The target is a HEPN domain-containing protein from Burkholderia.

Target sequence: MSPLDFIEVARLLAASQNSEAAMRSAVSRAYYGALHNCNECVPKDFAPKAEEFVDASSHRAIIDAMERWGRQLVPRRTEAQQAARLISKLKRLRVQADYKVTTEWDVDASACIATAEKIVQLTTDASGKYCSRENG

Starting binder: MSLREAERRARQRMADVALAARVIAIEHELEFQQGGDSPEDLRAVIERDAEAIREFYRAAVRQSRRDLRRARRGGRS

Backbone model:
Amino acid sequence: MSPLDFIEVARLLAASQNSEAAMRSAVSRAYYGALHNCNECVPKDFAPKAEEFVDASSHRAIIDAMERWGRQLVPRRTEAQQAARLISKLKRLRVQADYKVTTEWDVDASACIATAEKIVQLTTDASGKYCSRENG
Amino acid sequence: MSLREAERRARQRMADVALAARVIAIEHELEFQQGGDSPEDLRAVIERDAEAIREFYRAAVRQSRRDLRRARRGGRS
């Protein structure tokens, strides 16, 4: 199961139905796809330690790792920095989708999906170039 | 639309539903094991996602049945 499968499911839910449940689920899946891609792409030098995953803060650990990557003077840090800002924003929208059930739903699911796709592009490109330099 | 195309579309719709159900189930399990959510909050999200999948499945079945009926009757009645 790849991060892109989560984003594809987000697209399918948003395209096939107009219900609030489908749109909220689409935003949540877009966020998780982007988050999992960040976790797969973050270099080991910046990756979360095992103890960071033991607590209820696994999302925080991954986002913190992206922020560490974006702060270092290493190749493609600018893309990592942008991805870190975008995943933090998308996390806030996911919190609205999952837990703000008493307010009028006004989050644009298509915009969230586009943001998730941008995060995937940024992290994948940055990771590929970082890893190539390390190996070559 | 031909019967072959109606059948292909039906298979694709069911594959899409299966993918959605599988992806959502995997994430629920990961959030349960690693979770930052309370049990009450996770239950609400699971129920919301189950509703979304059920709606997706029902729509897929309904449209697939329509496509197959039309293809078998030549698309007119």
């Amino acid at each position: 199961m790849s991060p892109l499968d989560f984003i594809e499911v987000a697209r399918l839910l948003a395209a096939s139905q107009n219900s609030e449940a489908a749109m909220r689920s689409a935003v949540s899946r877009a966020y998780y796809g982007a988050l999992h891609n960040c976790n797969e792409c973050v270099p080991k030098d910046f990756a979360p330690k095992a103890e960071e995953f033991v607590d209820a803060s696994s999302h925080r650990a991954i986002i913190d790792a992206m922020e560490r990557w974006g702060r270092q003077l290493v190749p493609r840090r600018t893309e990592a920095q942008q991805a870190a800002r975008l995943i933090s924003k998308l996390k806030r929208l996911r919190v609205q989708a999952d837990y703000k059930v008493t307010t009028e739903w006004d989050v644009d699911a298509s915009a969230c999906i586009a943001t998730a796709e941008k995060i995937v592009q940024l992290t994948t490109d940055a990771s590929g170039k970082y890893c190539s330099r390390e190996n070559g | 639309m031909s019967l072959r195309e109606a059948e292909r579309r039906a298979r694709q719709r069911m594959a899409d539903v299966a993918l959605a159900a599988r992806v959502i189930a995997i994430e629920h399990e990961l959030e349960f094991q690693q979770g930052g959510d309370s049990p009450e909050d996770l239950r609400a999200v699971i129920e919301r996602d189950a509703e979304a999948i059920r709606e997706f499945y029902r729509a897929a079945v309904r449209q697939s049945r329509r496509d197959l009926r039309r293809a078998r009757r030549g698309g007119r009645s």

All structures and binding effects described here were computed, and none was measured.

## Step 1: I24W/G35I

In the starting binder, the first reference, I24 on helix 1 packed against target R29, while loop residue G35 had no steady contact. With I24W/G35I, predicted binding was sharply reduced. The binder could not be placed reliably, so contacts offered no explanation and neither swap could be singled out.

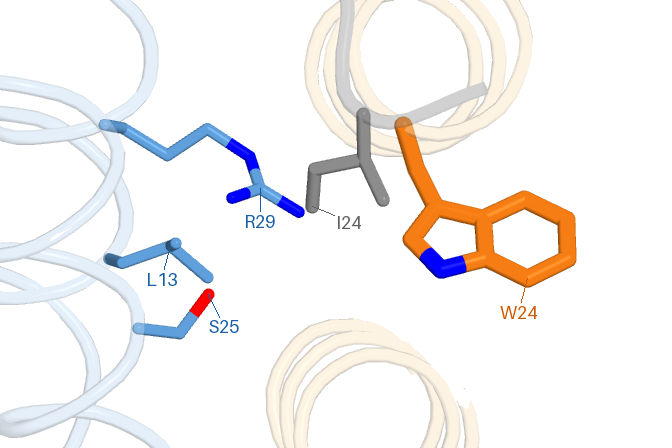
I24W near target L13, S25 and R29, with the old side chain gray, the new one orange and target residues blue. These views use one predicted model apiece and draw its polar contacts as dashes; the discussion ignores those that don't recur across predictions.

## Step 2: E31K

Binder E31, on helix 1, lay against target Y32 and hydrogen-bonded to H59. Reversing its charge reduced predicted binding. The lysine reached target D98 and Y99 instead, but sat near positively charged R94. Its new salt bridge and hydrogen bond apparently could not make up for that repulsion and the lost contacts.

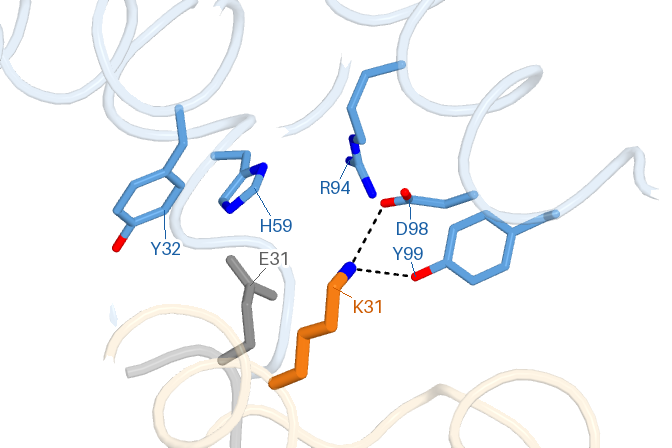
E31K with target Y32, H59, R94, D98 and Y99.

## Step 3: E31R/F56N

This step replaced E31 again, along with binder F56 on helix 2, which rested on target L12, L13 and S16 and made a backbone hydrogen bond to Q17. Predicted binding was greatly reduced. The arginine bonded to target S28 and D98 but approached R29 and R94, while the asparagine only grazed the leucines. Repulsion and lost hydrophobic packing may both have contributed.

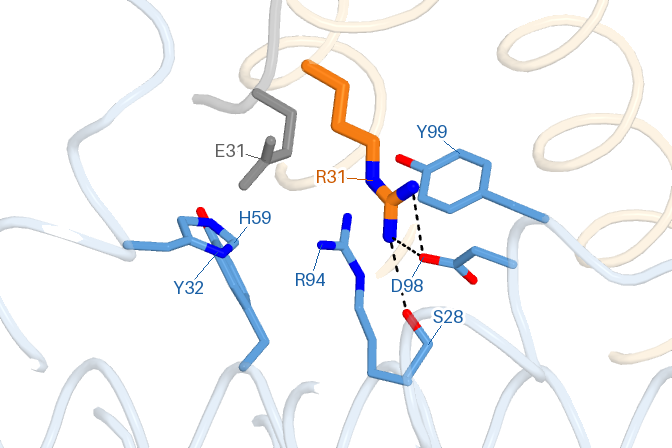
E31R with target S28, Y32, H59, R94, D98 and Y99.

## Step 4: V23Y/V45K

Binder V23, on helix 1, packed against target M1, D5, F6 and V9, and V45, on helix 2, against D98 and Y99. The pair left predicted binding essentially unchanged. The tyrosine kept its neighbours and added hydrogen bonds to target D5 and the S2 backbone. The lysine formed a salt bridge with D98 but lay near R29 and R94, so gains and costs may have cancelled.

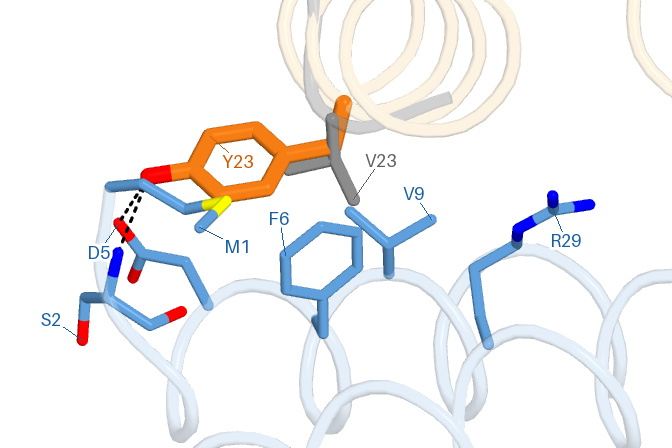
V23Y with target M1, S2, D5, F6, V9 and R29.

## Step 5: E27Q

Binder E27, on helix 1, touched target F6 and Y32 and hydrogen-bonded to H36. Predicted binding was improved, and E27Q became part of the reference. Glutamine made the same contacts, so these did not explain the gain. Possibly a neutral amide was cheaper to bury beside aromatic rings than a carboxylate.

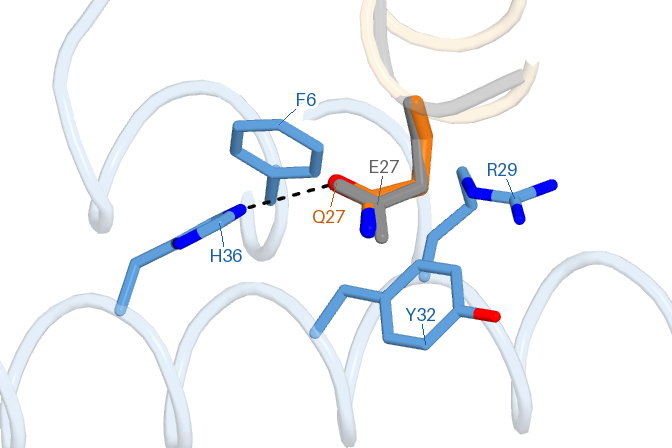
E27Q with target F6, R29, Y32 and H36.

## Step 6: Q27K/D37N

Binder Q27 sat among target F6, Y32 and H36, while loop residue D37 formed a salt bridge with R94 and both packed and hydrogen-bonded with Y99. A large reduction in predicted binding followed. The lysine found no steady partner, and the asparagine kept only the Y99 hydrogen bond. Both swaps made the binder more positive, probably a poor match for this arginine-bearing surface.

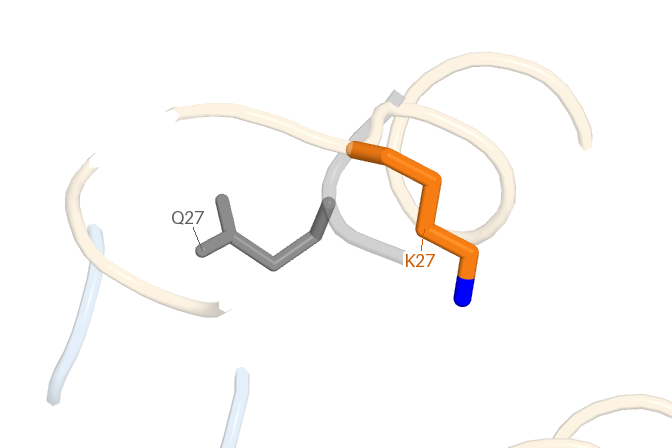
Q27K, with the old binder overlaid on the new pose and no target residue near enough to draw.

## Step 7: G36N/D37E

In the binder's loop, G36 had no lasting contact, and D37 engaged target R94 and Y99. Together the swaps improved predicted binding, and both joined E27Q in the reference. The asparagine hydrogen-bonded to the side chain and backbone of target S58, while the glutamate preserved the aspartate's contacts. The loop had plausibly gained a second anchor, though this step could not divide the credit.

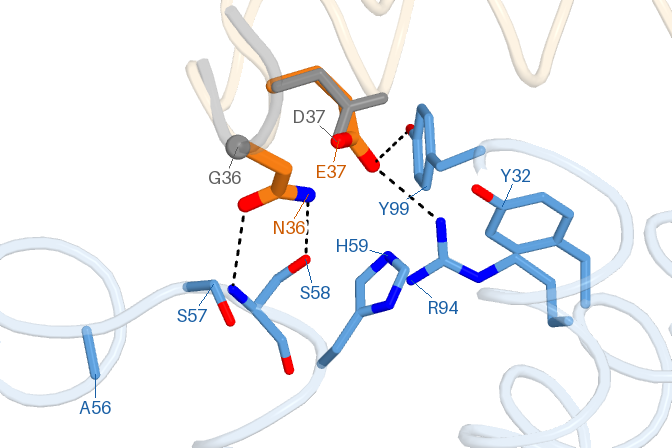
G36N/D37E with target Y32, A56, S57, S58, H59, R94 and Y99.

## Step 8: E31F/E37Q

Binder E31 contacted target Y32 and H59, and E37 held R94 and Y99. Predicted binding came out much reduced. Phenylalanine still packed on Y32 but lost the H59 hydrogen bond, and glutamine retained just the one to Y99. Binder contacts with target S58 also thinned, suggesting that removing both acids loosened this end of the interface.

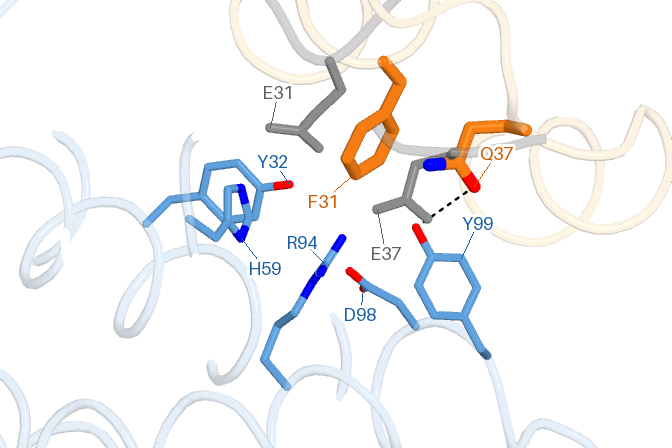
E31F/E37Q with target Y32, H59, R94, D98 and Y99.

## Step 9: D49S

Binder D49, on helix 2, hydrogen-bonded to target S25 and formed a salt bridge with R29. This single swap reduced predicted binding severely. Serine kept neither contact, and helix 1 lost some packing on target M1 and D5. Being short and uncharged, serine presumably left R29 without its countercharge.

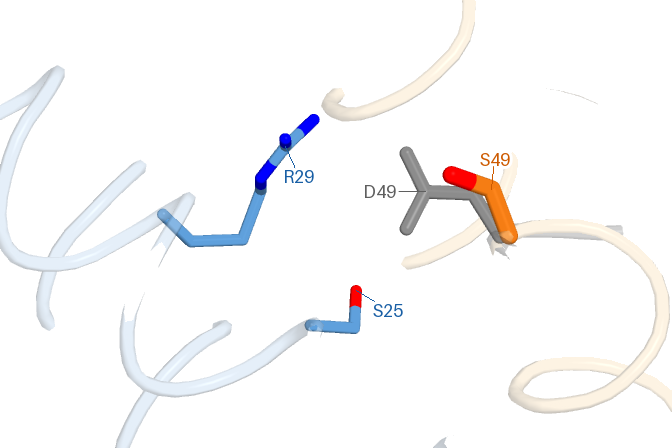
D49S with target S25 and R29.

## Step 10: V23P/E37F

Binder V23 covered target M1, D5, F6 and V9, and E37 paired with R94 and Y99. The result was a steep reduction in predicted binding. Proline lost D5, and nearby binder L19 came away from target D5 and V9. Phenylalanine touched Y99 but made no polar bonds. A distorted helix, the missing salt bridge or both could have been responsible.

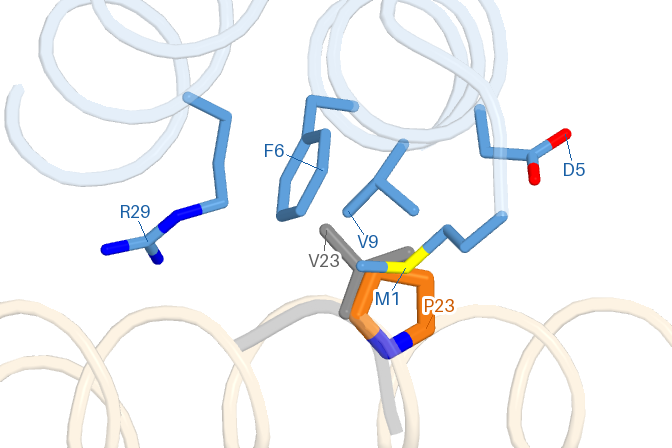
V23P with target M1, D5, F6, V9 and R29.

## Step 11: I24Y

Binder I24 leaned on target R29. Predicted binding was reduced by the swap. Tyrosine kept that contact and added packing and a hydrogen bond with target S25, so the contacts alone did not account for the loss. A large ring may have crowded this spot, as tryptophan may have in step 1.

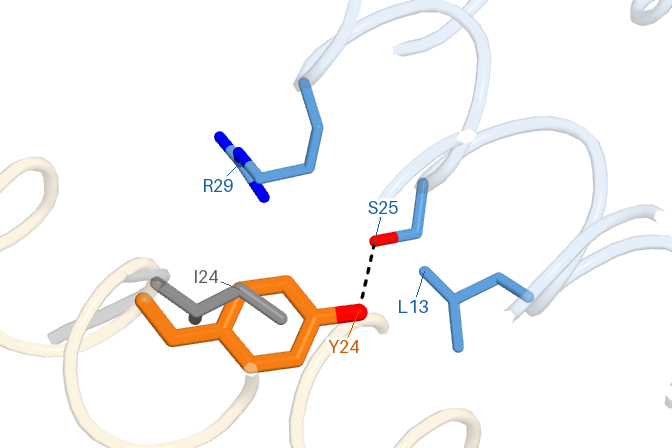
I24Y with target L13, S25 and R29.

## Step 12: Q27N/L30I

Binder Q27 packed on target F6 and Y32 and bonded to H36, which L30, also on helix 1, only brushed. Predicted binding stayed about level, and the reference was kept. Asparagine retained the aromatic contacts and hydrogen-bonded to target R29 instead, while isoleucine had no steady partner. The H36 bond therefore seemed replaceable.

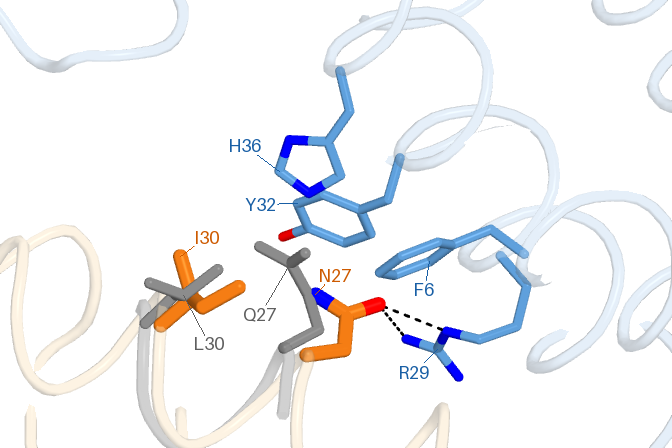
Q27N/L30I with target F6, R29, Y32 and H36.

## Step 13: L30F/F56K

Binder L30 skimmed target H36, and F56 lay across L12, L13 and S16. These swaps strongly reduced predicted binding. The new phenylalanine made only glancing contact with target H36 and S58, and the lysine offered just a hydrogen bond to the L12 backbone. As in step 3, uncovering the leucines was a likely cost, though position 56 was never changed alone.

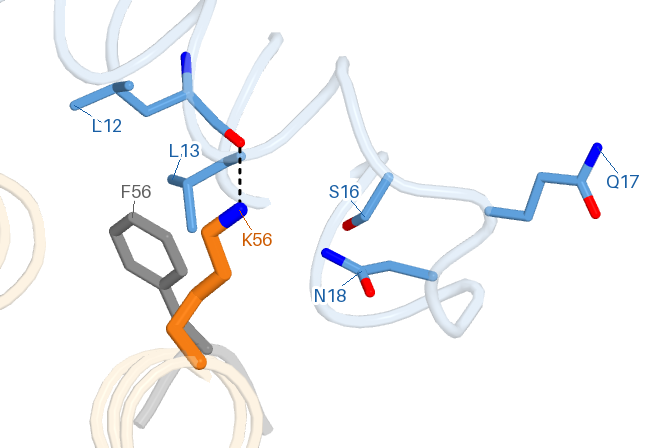
F56K with target L12, L13, S16, Q17 and N18.

## Step 14: R22K/R48K

Binder R22, on helix 1, touched target M1. R48, on helix 2, packed on target A21, R24 and S25, bonded to the A97 backbone and paired with D98, close to positively charged R29. Predicted binding was virtually unchanged. K22 still touched M1, and K48 kept only R24 and D98. Retaining the salt bridge may have sufficed, perhaps helped by less repulsion from R29.

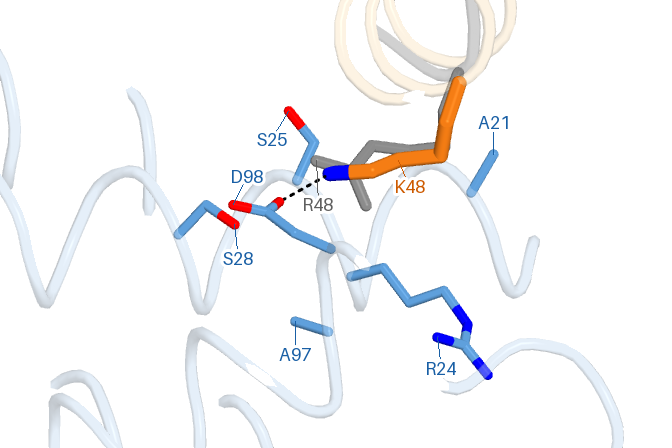
R48K with target A21, R24, S25, S28, A97 and D98.

## Step 15: N36S

Binder N36 hydrogen-bonded to the backbone and side chain of target S58. With serine there, predicted binding was reduced. The shorter residue made no stable contact, which suggested that the amide's reach mattered and that G36N had contributed in step 7.

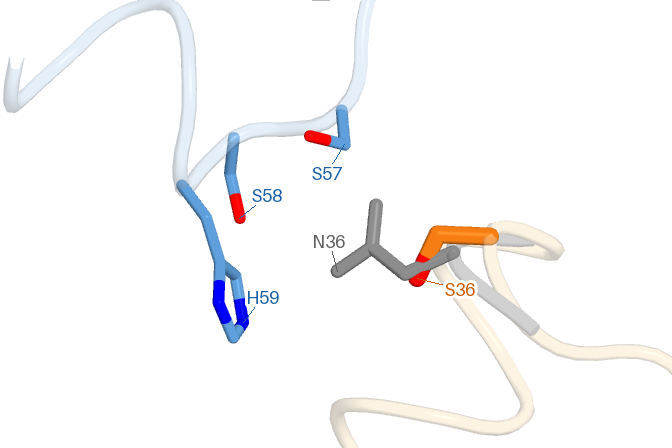
N36S with target S57, S58 and H59.

## Step 16: E31L

Binder E31 packed on target Y32 and hydrogen-bonded to H59. Leucine brought a large reduction in predicted binding. It scarcely reached Y32 and could not bond to H59, and the binder's loop lost its N36 bonds to target S58 and its E37 salt bridge to R94. E31 thus appeared to help position the loop as well.

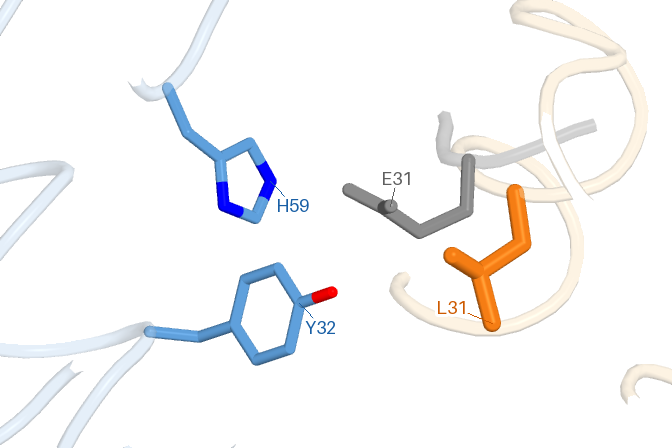
E31L with target Y32 and H59.

## What this target wants

The best design was the step 7 reference, carrying E27Q/G36N/D37E, with predicted binding much improved over the start and a confidently modelled interface.

Final binder: MSLREAERRARQRMADVALAARVIAIQHELEFQQGNESPEDLRAVIERDAEAIREFYRAAVRQSRRDLRRARRGGRS

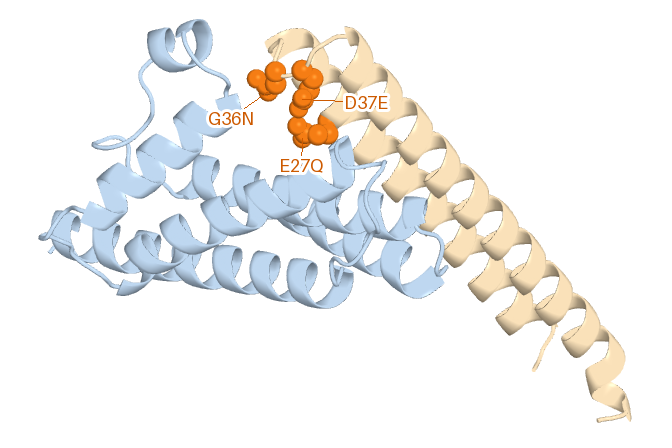
The final complex, with the target pale blue, the binder pale orange and the changed side chains as orange spheres.

The predictions favored acids at three binder positions: D49 facing target S25 and R29, E31 facing Y32 and H59, and an acid at 37 facing R94 and Y99. Single swaps supported the first two, while the evidence for 37 came from pairs. They also favored neutral amides at binder 27, beside target F6 and Y32, and at 36, reaching S58.

Hydrophobic cover appeared to complete the interface, with binder L19 and V23 on the target's N-terminal helix, I24 against R29, and F56 over L12 and L13. Within paired swaps, tyrosine at 23, isoleucine at 30 and lysine at 22, 45 and 48 were tolerated.

The predictions argued against replacing those acids with neutral or positive residues, shortening binder N36, or putting a large aromatic at 24. Less certainly, they disfavored proline at 23, lysine at 27 and polar residues at 56. Extra hydrogen bonds alone did not ensure better predicted binding.